# Reshaping a minibinder against a phage tail protein

The target is a phage tail protein from Aeromonadaceae, or possibly one domain of it. Its binding site spans several strands and adjoining loops.

Target sequence: MNVTLNSVLLPDDLVWRDEFEWAPVEQVVTPTLSGALLVEETAKPEGRPLTLSGHCSRAKVQELKVLEAQVARLMTLTLLDGVARTVMWRRPGVVAMPLIEMADPEGGDPYALTLNLTEVTP

Starting minibinder, 94 residues: SRRYRRERRRMLRRIEYLLEALVKSVDAGRPLDKAMIKFNALKDEMEEFDEKFPDENDEEFKELYKEFKAIEPYLDKRERKYERRDGRGERRRN

The predicted pose of the binder on its target:
Amino acid sequence: MNVTLNSVLLPDDLVWRDEFEWAPVEQVVTPTLSGALLVEETAKPEGRPLTLSGHCSRAKVQELKVLEAQVARLMTLTLLDGVARTVMWRRPGVVAMPLIEMADPEGGDPYALTLNLTEVTP
Amino acid sequence: SRRYRRERRRMLRRIEYLLEALVKSVDAGRPLDKAMIKFNALKDEMEEFDEKFPDENDEEFKELYKEFKAIEPYLDKRERKYERRDGRGERRRN
């Protein structure tokens, strides 16, 4: 089972940091003069965040940056659960920091990676 | 605990990435100063690992440490070779 964003192979150890931090129903509660509550709820059809954290090579960061540069691109994210999700970037979408600080990095050098995505309806 | 094992696994993976980068740099004949930067980053990470996850029976860490120690004499040998080539014989000009 591969973890992918479109055709880009991702590390299989990325952590979905905000998997359970999203509520599918929005609620607004308004007190009334009688003391009763006016409760209004609506479904949220899209906008679930996926903040994925891990590590990858410099070359992989460059590959992801090419994908990030596309405007308004819908993408397919497949995680280890095998579920394909339609996503867009939450910009900045690709955040990377080197593990080795040097002026002349190589393509195989490791970076700490964060991918900021949101689930959308196709 | 699962959190302890998960953090340990992630840090071991960081060490694996750093070691791979160093090995590739050494194999490609990269300049000594560049290879030493990677070597020191790896050394620091391994020291932090040993502090966070002390376990004298950790065979995975021992294997990585063995690979790390195998690289150290090679870098020292290259350093001595460069020192001999950088003799002062040609600095007569101002």

On the target, the strands present V15, S53, H55, C56 and P110. The loops contribute hydrophobic L99, I100 and M102 and acidic D13, D104, E106 and D109.

All structures and binding outcomes here were predicted by computer, not measured. Each round made replacements in the binder and compared the result with the parent sequence, the best design up to that point.

## Round 1: I37K

Binder I37, in helix 2, rested against target M102. I37K was predicted to leave the design a poorer binder than the parent sequence, and was dropped. The variant could not be placed reliably on the target, so the cause was unclear.

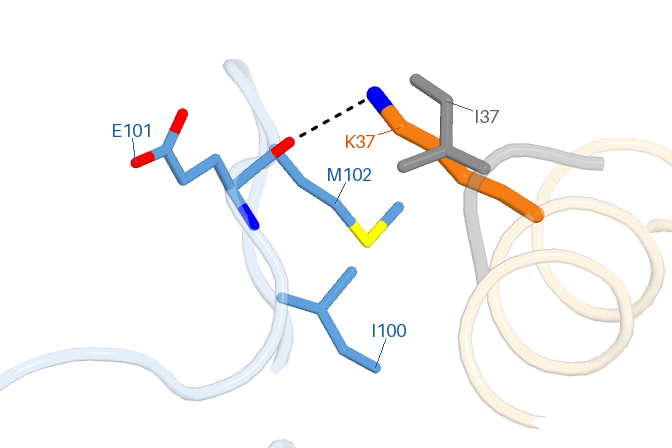
I37K beside target I100, E101 and M102, with the old side chain gray, the new one orange and target residues blue. Throughout, dashed lines are the polar contacts of just the one model drawn; a bond that most other predictions lack is treated as absent in the text.

## Round 2: R10L+K34R+I37K

Binder R10, in helix 1, touched target V15. In helix 2, K34 met target M102 and D104, and I37 met M102. The set was predicted to weaken binding and was discarded. No dependable complex emerged, and although I37K recurred, the other replacements could also have contributed.

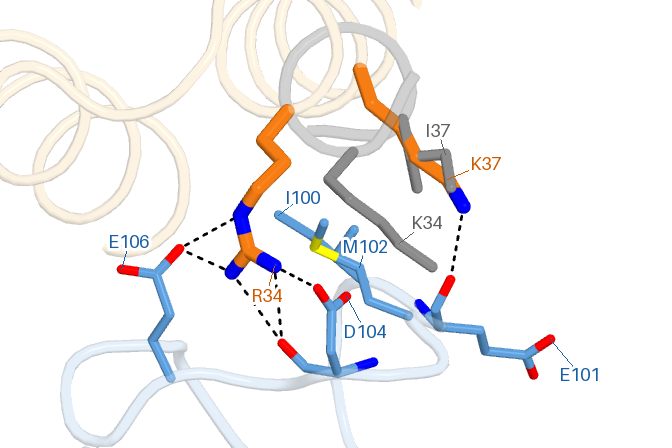
K34R and I37K near target I100, M102, D104 and E106.

## Round 3: K38N

Binder K38, in helix 2, lay against target I100 and M102 and formed salt bridges with E106 and D109. With K38N in place, the binder fell far below the parent sequence in predicted binding, and the parent stayed. The binding mode was uncertain, but short, polar asparagine may offer too little to either the hydrophobic or the acidic neighbors.

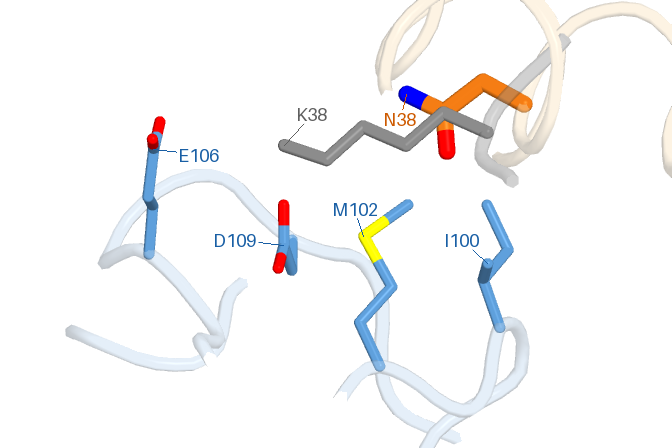
K38N with target I100, M102, E106 and D109.

## Round 4: R6Q+R13S+E16K+K38V

In helix 1, binder R6 and E16 had no steady partners, while R13 formed a salt bridge with target D13. K38 spanned the target's hydrophobic and acidic loop residues. Carrying these replacements, the binder was expected to attach more firmly, and it became the parent sequence.

Binder S13 still touched target D13, V38 sat against target I100, and Q6 and K16 remained free. Binder Y17 left target P110, gaining C56 and a hydrogen bond to the H55 backbone, while binder R30 reached target M102. The lost salt bridges were apparently dispensable in this combination, though no single replacement could be credited.

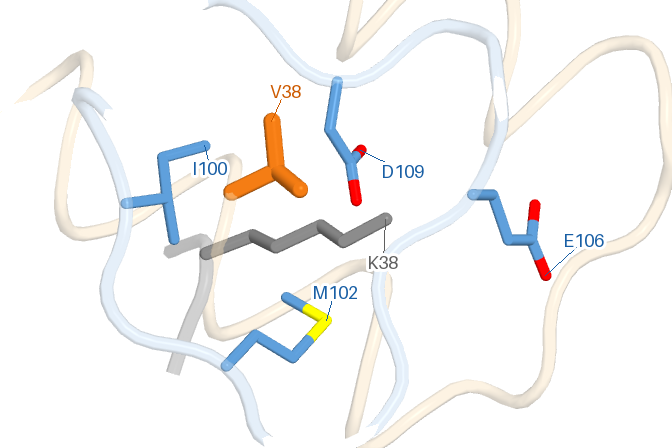
K38V with target I100, M102, E106 and D109.

## Round 5: S13H+Y17I+K24S+V38M

Binder S13 touched target D13, Y17 engaged H55 and C56, and V38 met I100. K24, in helix 1, had no steady partner. The predictions made this a far poorer binder than the parent sequence, which was retained. Without a trustworthy complex, the loss could not be traced to any position.

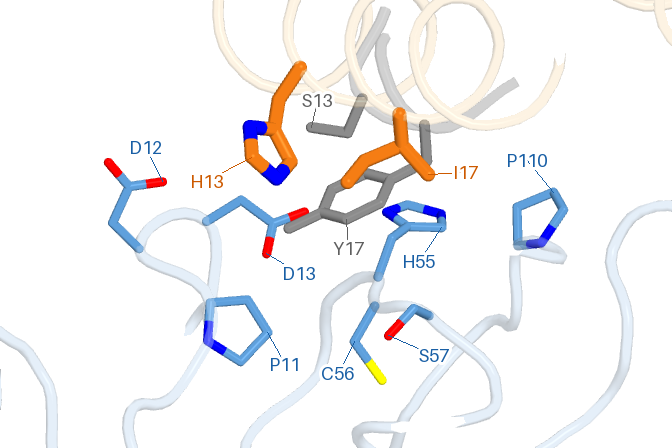
Y17I and S13H near target D13, H55, C56 and P110.

## Round 6: R9I

Binder R9, in helix 1, made no lasting target contact. R9I was predicted to leave binding about unchanged and was not adopted. Isoleucine found no partner either, which probably explained the indifference.

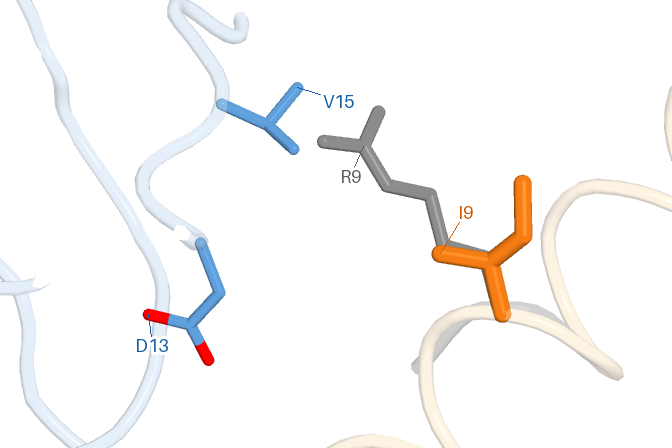
R9I near target D13 and V15.

## Round 7: R10S+L18Y+R30N+K34N

Binder R10 lay near the like-charged target R17, and L18, in helix 1, touched target I100 and P110. Binder loop residue R30 formed salt bridges with target E106 and D109, and K34 with D104; both also met M102. With the set in place, the binder was predicted to underperform the parent sequence badly, and it was rejected. Its placement was unresolved, but losing the charges facing the acidic loop, or crowding position 18, could have been responsible.

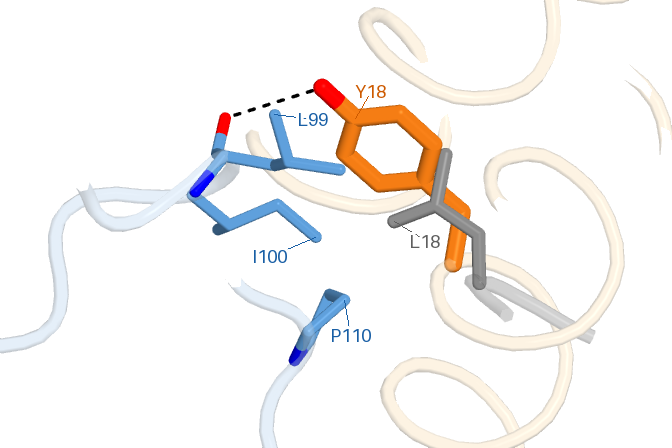
L18Y with target L99, I100 and P110.

## Round 8: R10F+S13K+Y17R+K34R

Binder R10 neighbored target R17, S13 touched D13, Y17 engaged H55 and C56, and K34 met M102 and D104. The variant was expected to attach far less firmly, so the parent sequence stood. No reliable complex was available to explain why, although charged arginine may poorly replace a ring lying against H55 and C56.

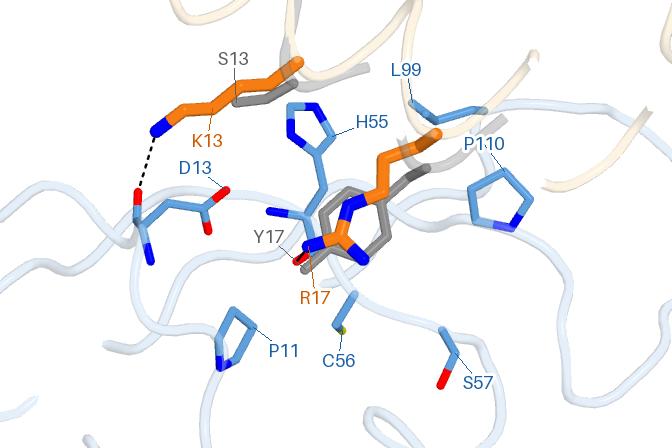
Y17R and S13K near target D13, H55, C56 and P110.

## Round 9: R10K+L18M+A21V+K34W

Binder R10 sat near target R17, L18 touched I100 and P110, A21 in helix 1 touched P110, and K34 met M102 and D104. These replacements were predicted to give a poorer binder and were not kept.

The binder settled in a different orientation. Its K10 grazed target D104, M18 met I100 and M102, V21 brushed I100, and W34 lay against L99 and hydrogen-bonded to its backbone. The added bulk may have disfavored the original fit.

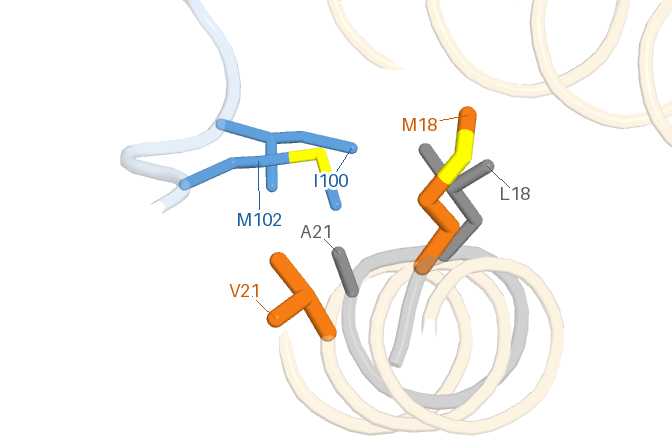
L18M and A21V near target I100 and M102, with the old binder laid onto the new pose.

## Round 10: Y17I+I37K+D55Y

Binder Y17 lay against target H55 and C56 and hydrogen-bonded to the H55 backbone. I37 touched target M102, and binder D55, in a loop, had no steady partner. The combination was predicted to strengthen binding and became the parent sequence.

Binder I17 gave up the hydrogen bond but reached target H55, C56 and P110 together, suggesting a good fit for a compact, branched side chain. K37 kept target M102, plausibly through its hydrocarbon stem, Y55 stayed free, and binder A41 gained target I100. Both Y17I and I37K had appeared in losing variants, so their effects may depend on the surrounding sequence.

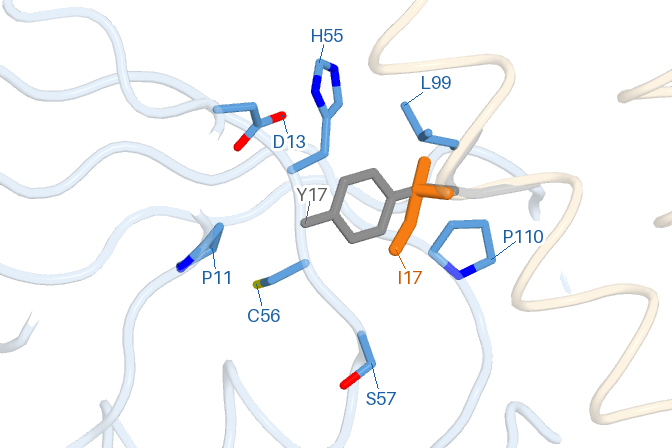
Y17I with target H55, C56, S57 and P110.

## Round 11: R10L

Binder R10 now only grazed target H55. With R10L in place, the binder far outperformed the parent sequence in predicted binding and replaced it.

Binder L10 nestled against target V15 and S53. Nearby, binder Q6 gained target V15, and binder S13 now hydrogen-bonded to target D13 and H55. Leucine probably covered the nonpolar strand surface better and helped seat helix 1. Tested alone on this parent, it showed a benefit that was not evident in round 2.

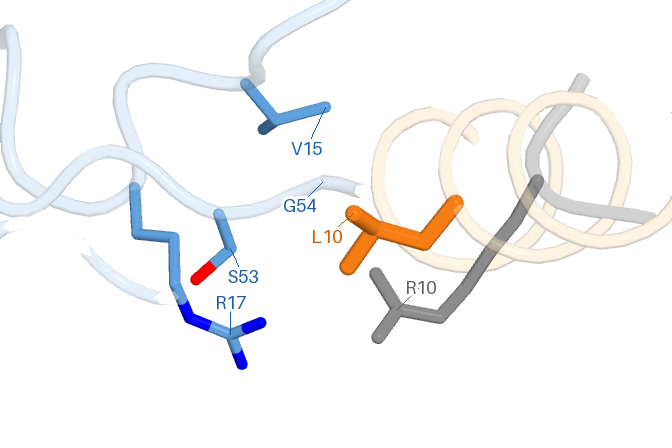
R10L with target V15, R17, S53 and G54.

## Round 12: R9I+K34R+V38Y

Binder R9 now touched target V15 and hydrogen-bonded to the L14 backbone, while K34 met M102 and V38 met I100. The variant was expected to attach about as firmly as the parent sequence, which remained in place.

Binder I9 kept only target V15. R34 added salt bridges with target E106 and D109 and a hydrogen bond to the D104 backbone. Y38 extended to target M102 and P110 and hydrogen-bonded to D109. However, binder L18 lost target I100 and P110, and R30 lost M102, so the new contacts may simply have displaced old ones.

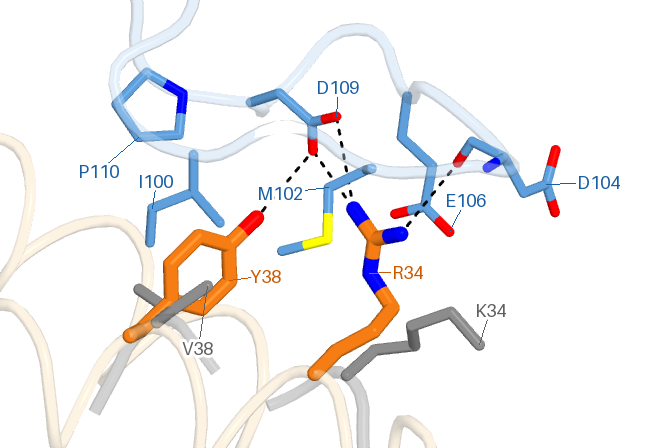
K34R and V38Y with target I100, M102, D104, E106, D109 and P110.

## Round 13: I17F+R30M+K34Q

Binder I17 touched target H55, C56 and P110. R30 formed salt bridges with target E106 and D109 and a hydrogen bond to the D104 backbone, and both it and K34 met M102. The set was predicted to leave a far poorer binder and was dropped.

Binder F17 kept its partners and added target S57, but M30 and Q34 made no steady contacts, and L18 lost target P110. Releasing the acidic loop was the likeliest cause, though it was not tested separately.

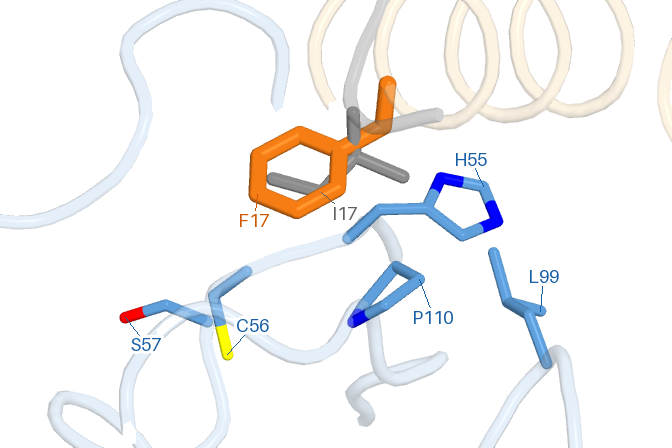
I17F with target H55, C56, S57 and P110.

## Round 14: S13F

Binder S13 hydrogen-bonded to target D13 and H55. S13F was predicted to weaken binding greatly, and serine was retained.

Phenylalanine touched target D13 but could form neither bond. Binder Q6 also lost target V15, L10 lost S53, and the R14 backbone lost its hydrogen bond to H55. The bulky ring probably pushed helix 1 away from the strands.

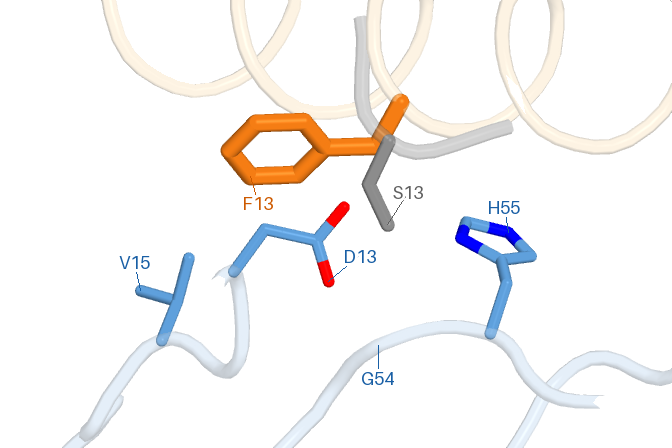
S13F with target D13, V15, G54 and H55.

## Round 15: S13D+L18I+K24R

Binder S13 bridged target D13 and H55, L18 touched L99, I100 and P110, and K24 brushed G108. With these replacements, predicted binding fell far short of the parent sequence, which stayed.

The binder's new aspartate sat near target D13, probably repelling it, and I18 reached only target L99. Binder L10 again lost target S53, and R14 its backbone bond to H55. A new hydrogen bond from binder R24 to the target G108 backbone apparently did not compensate.

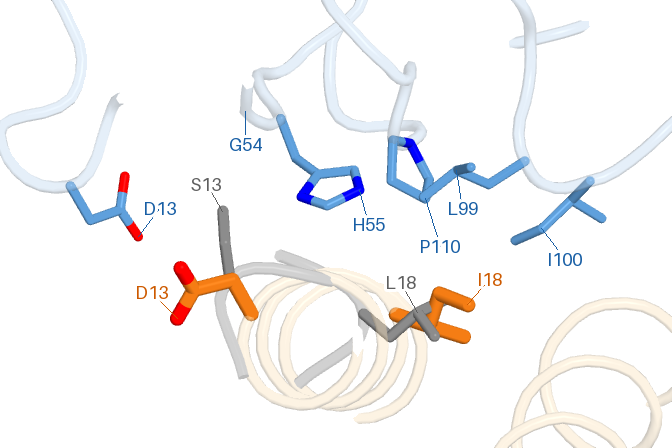
L18I and S13D with target D13, H55, L99, I100 and P110.

## Round 16: L10Q+K16M+K37H+A41V

Binder L10 touched target V15 and S53, and K16 now formed a salt bridge with target D13. In helix 2, K37 met target M102 and A41 met I100. The variant was expected to attach far less firmly and was discarded.

Binder Q10 kept target V15 but traded S53 for a hydrogen bond to the D13 backbone, and M16 lost contact. Binder S13 and R14 lost their hydrogen bonds to target H55, and L18 lost P110. V41 kept target I100, while H37 added I100 and a bond to the E101 backbone. The losses along helix 1 seemed to outweigh the gains on helix 2.

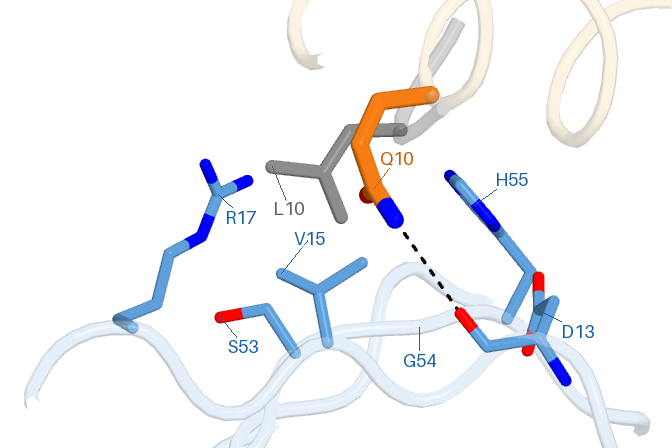
L10Q with target D13, V15, S53 and H55.

## Round 17: I17T

Binder I17 lay against target H55, C56 and P110. I17T was predicted to leave the binder roughly unchanged, so isoleucine stayed. Threonine kept the same partners, suggesting that its similar branching sufficed despite its greater polarity.

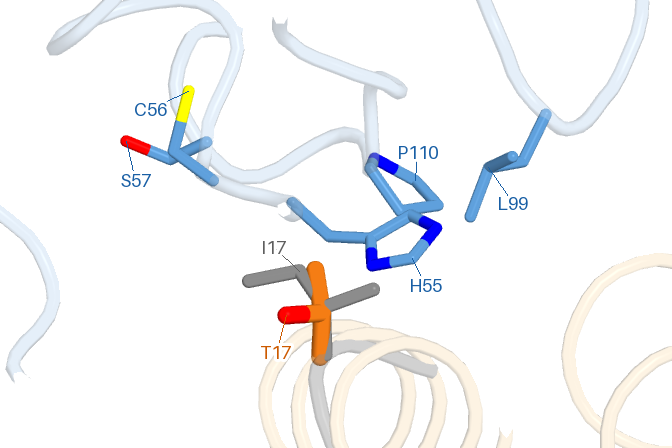
I17T with target H55, C56, S57 and P110.

## The final design

The best design came from round 11 and carried R6Q+R10L+R13S+E16K+Y17I+I37K+K38V+D55Y. It was predicted to bind far better than the starting design, with a confidently modelled interface.

Final sequence: SRRYRQERRLMLSRIKILLEALVKSVDAGRPLDKAMKVFNALKDEMEEFDEKFPYENDEEFKELYKEFKAIEPYLDKRERKYERRDGRGERRRN

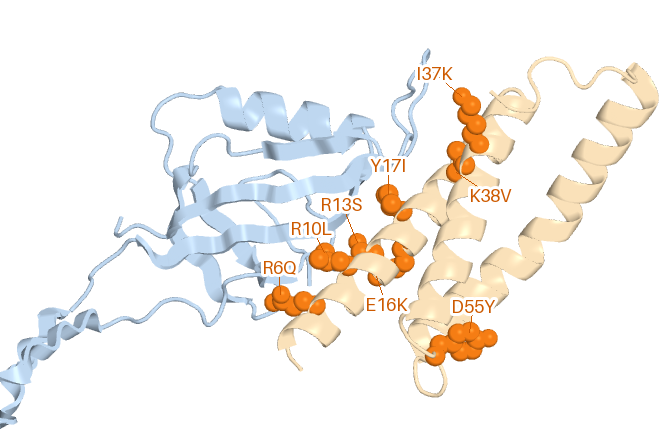
The whole final complex, with the target pale blue, the binder pale orange and side chains that differ from the start as orange spheres.

## What this target wants from a binder

Along helix 1, the predictions favored leucine at binder position 10, against target V15 and S53, and a small hydrogen-bonding serine at 13, between target D13 and H55. These had the clearest support from single replacements. Isoleucine or threonine suited position 17, against target H55, C56 and P110. The best design also used L18 to cover target L99, I100 and P110, and K16 to pair with target D13.

Across the target's loop, the predictions favored keeping binder R30 beside acidic E106 and D109, though this evidence came from combined replacements. Long, basic side chains at binder positions 34 and 37 lay against target M102, and small hydrophobic V38 and A41 met target I100.

The predictions argued against a bulky ring or negative charge at binder position 13, asparagine at 38, and stripping the positive charges from 30 and 34 together. Extra contacts brought no predicted gain when they came at the cost of those seating helix 1.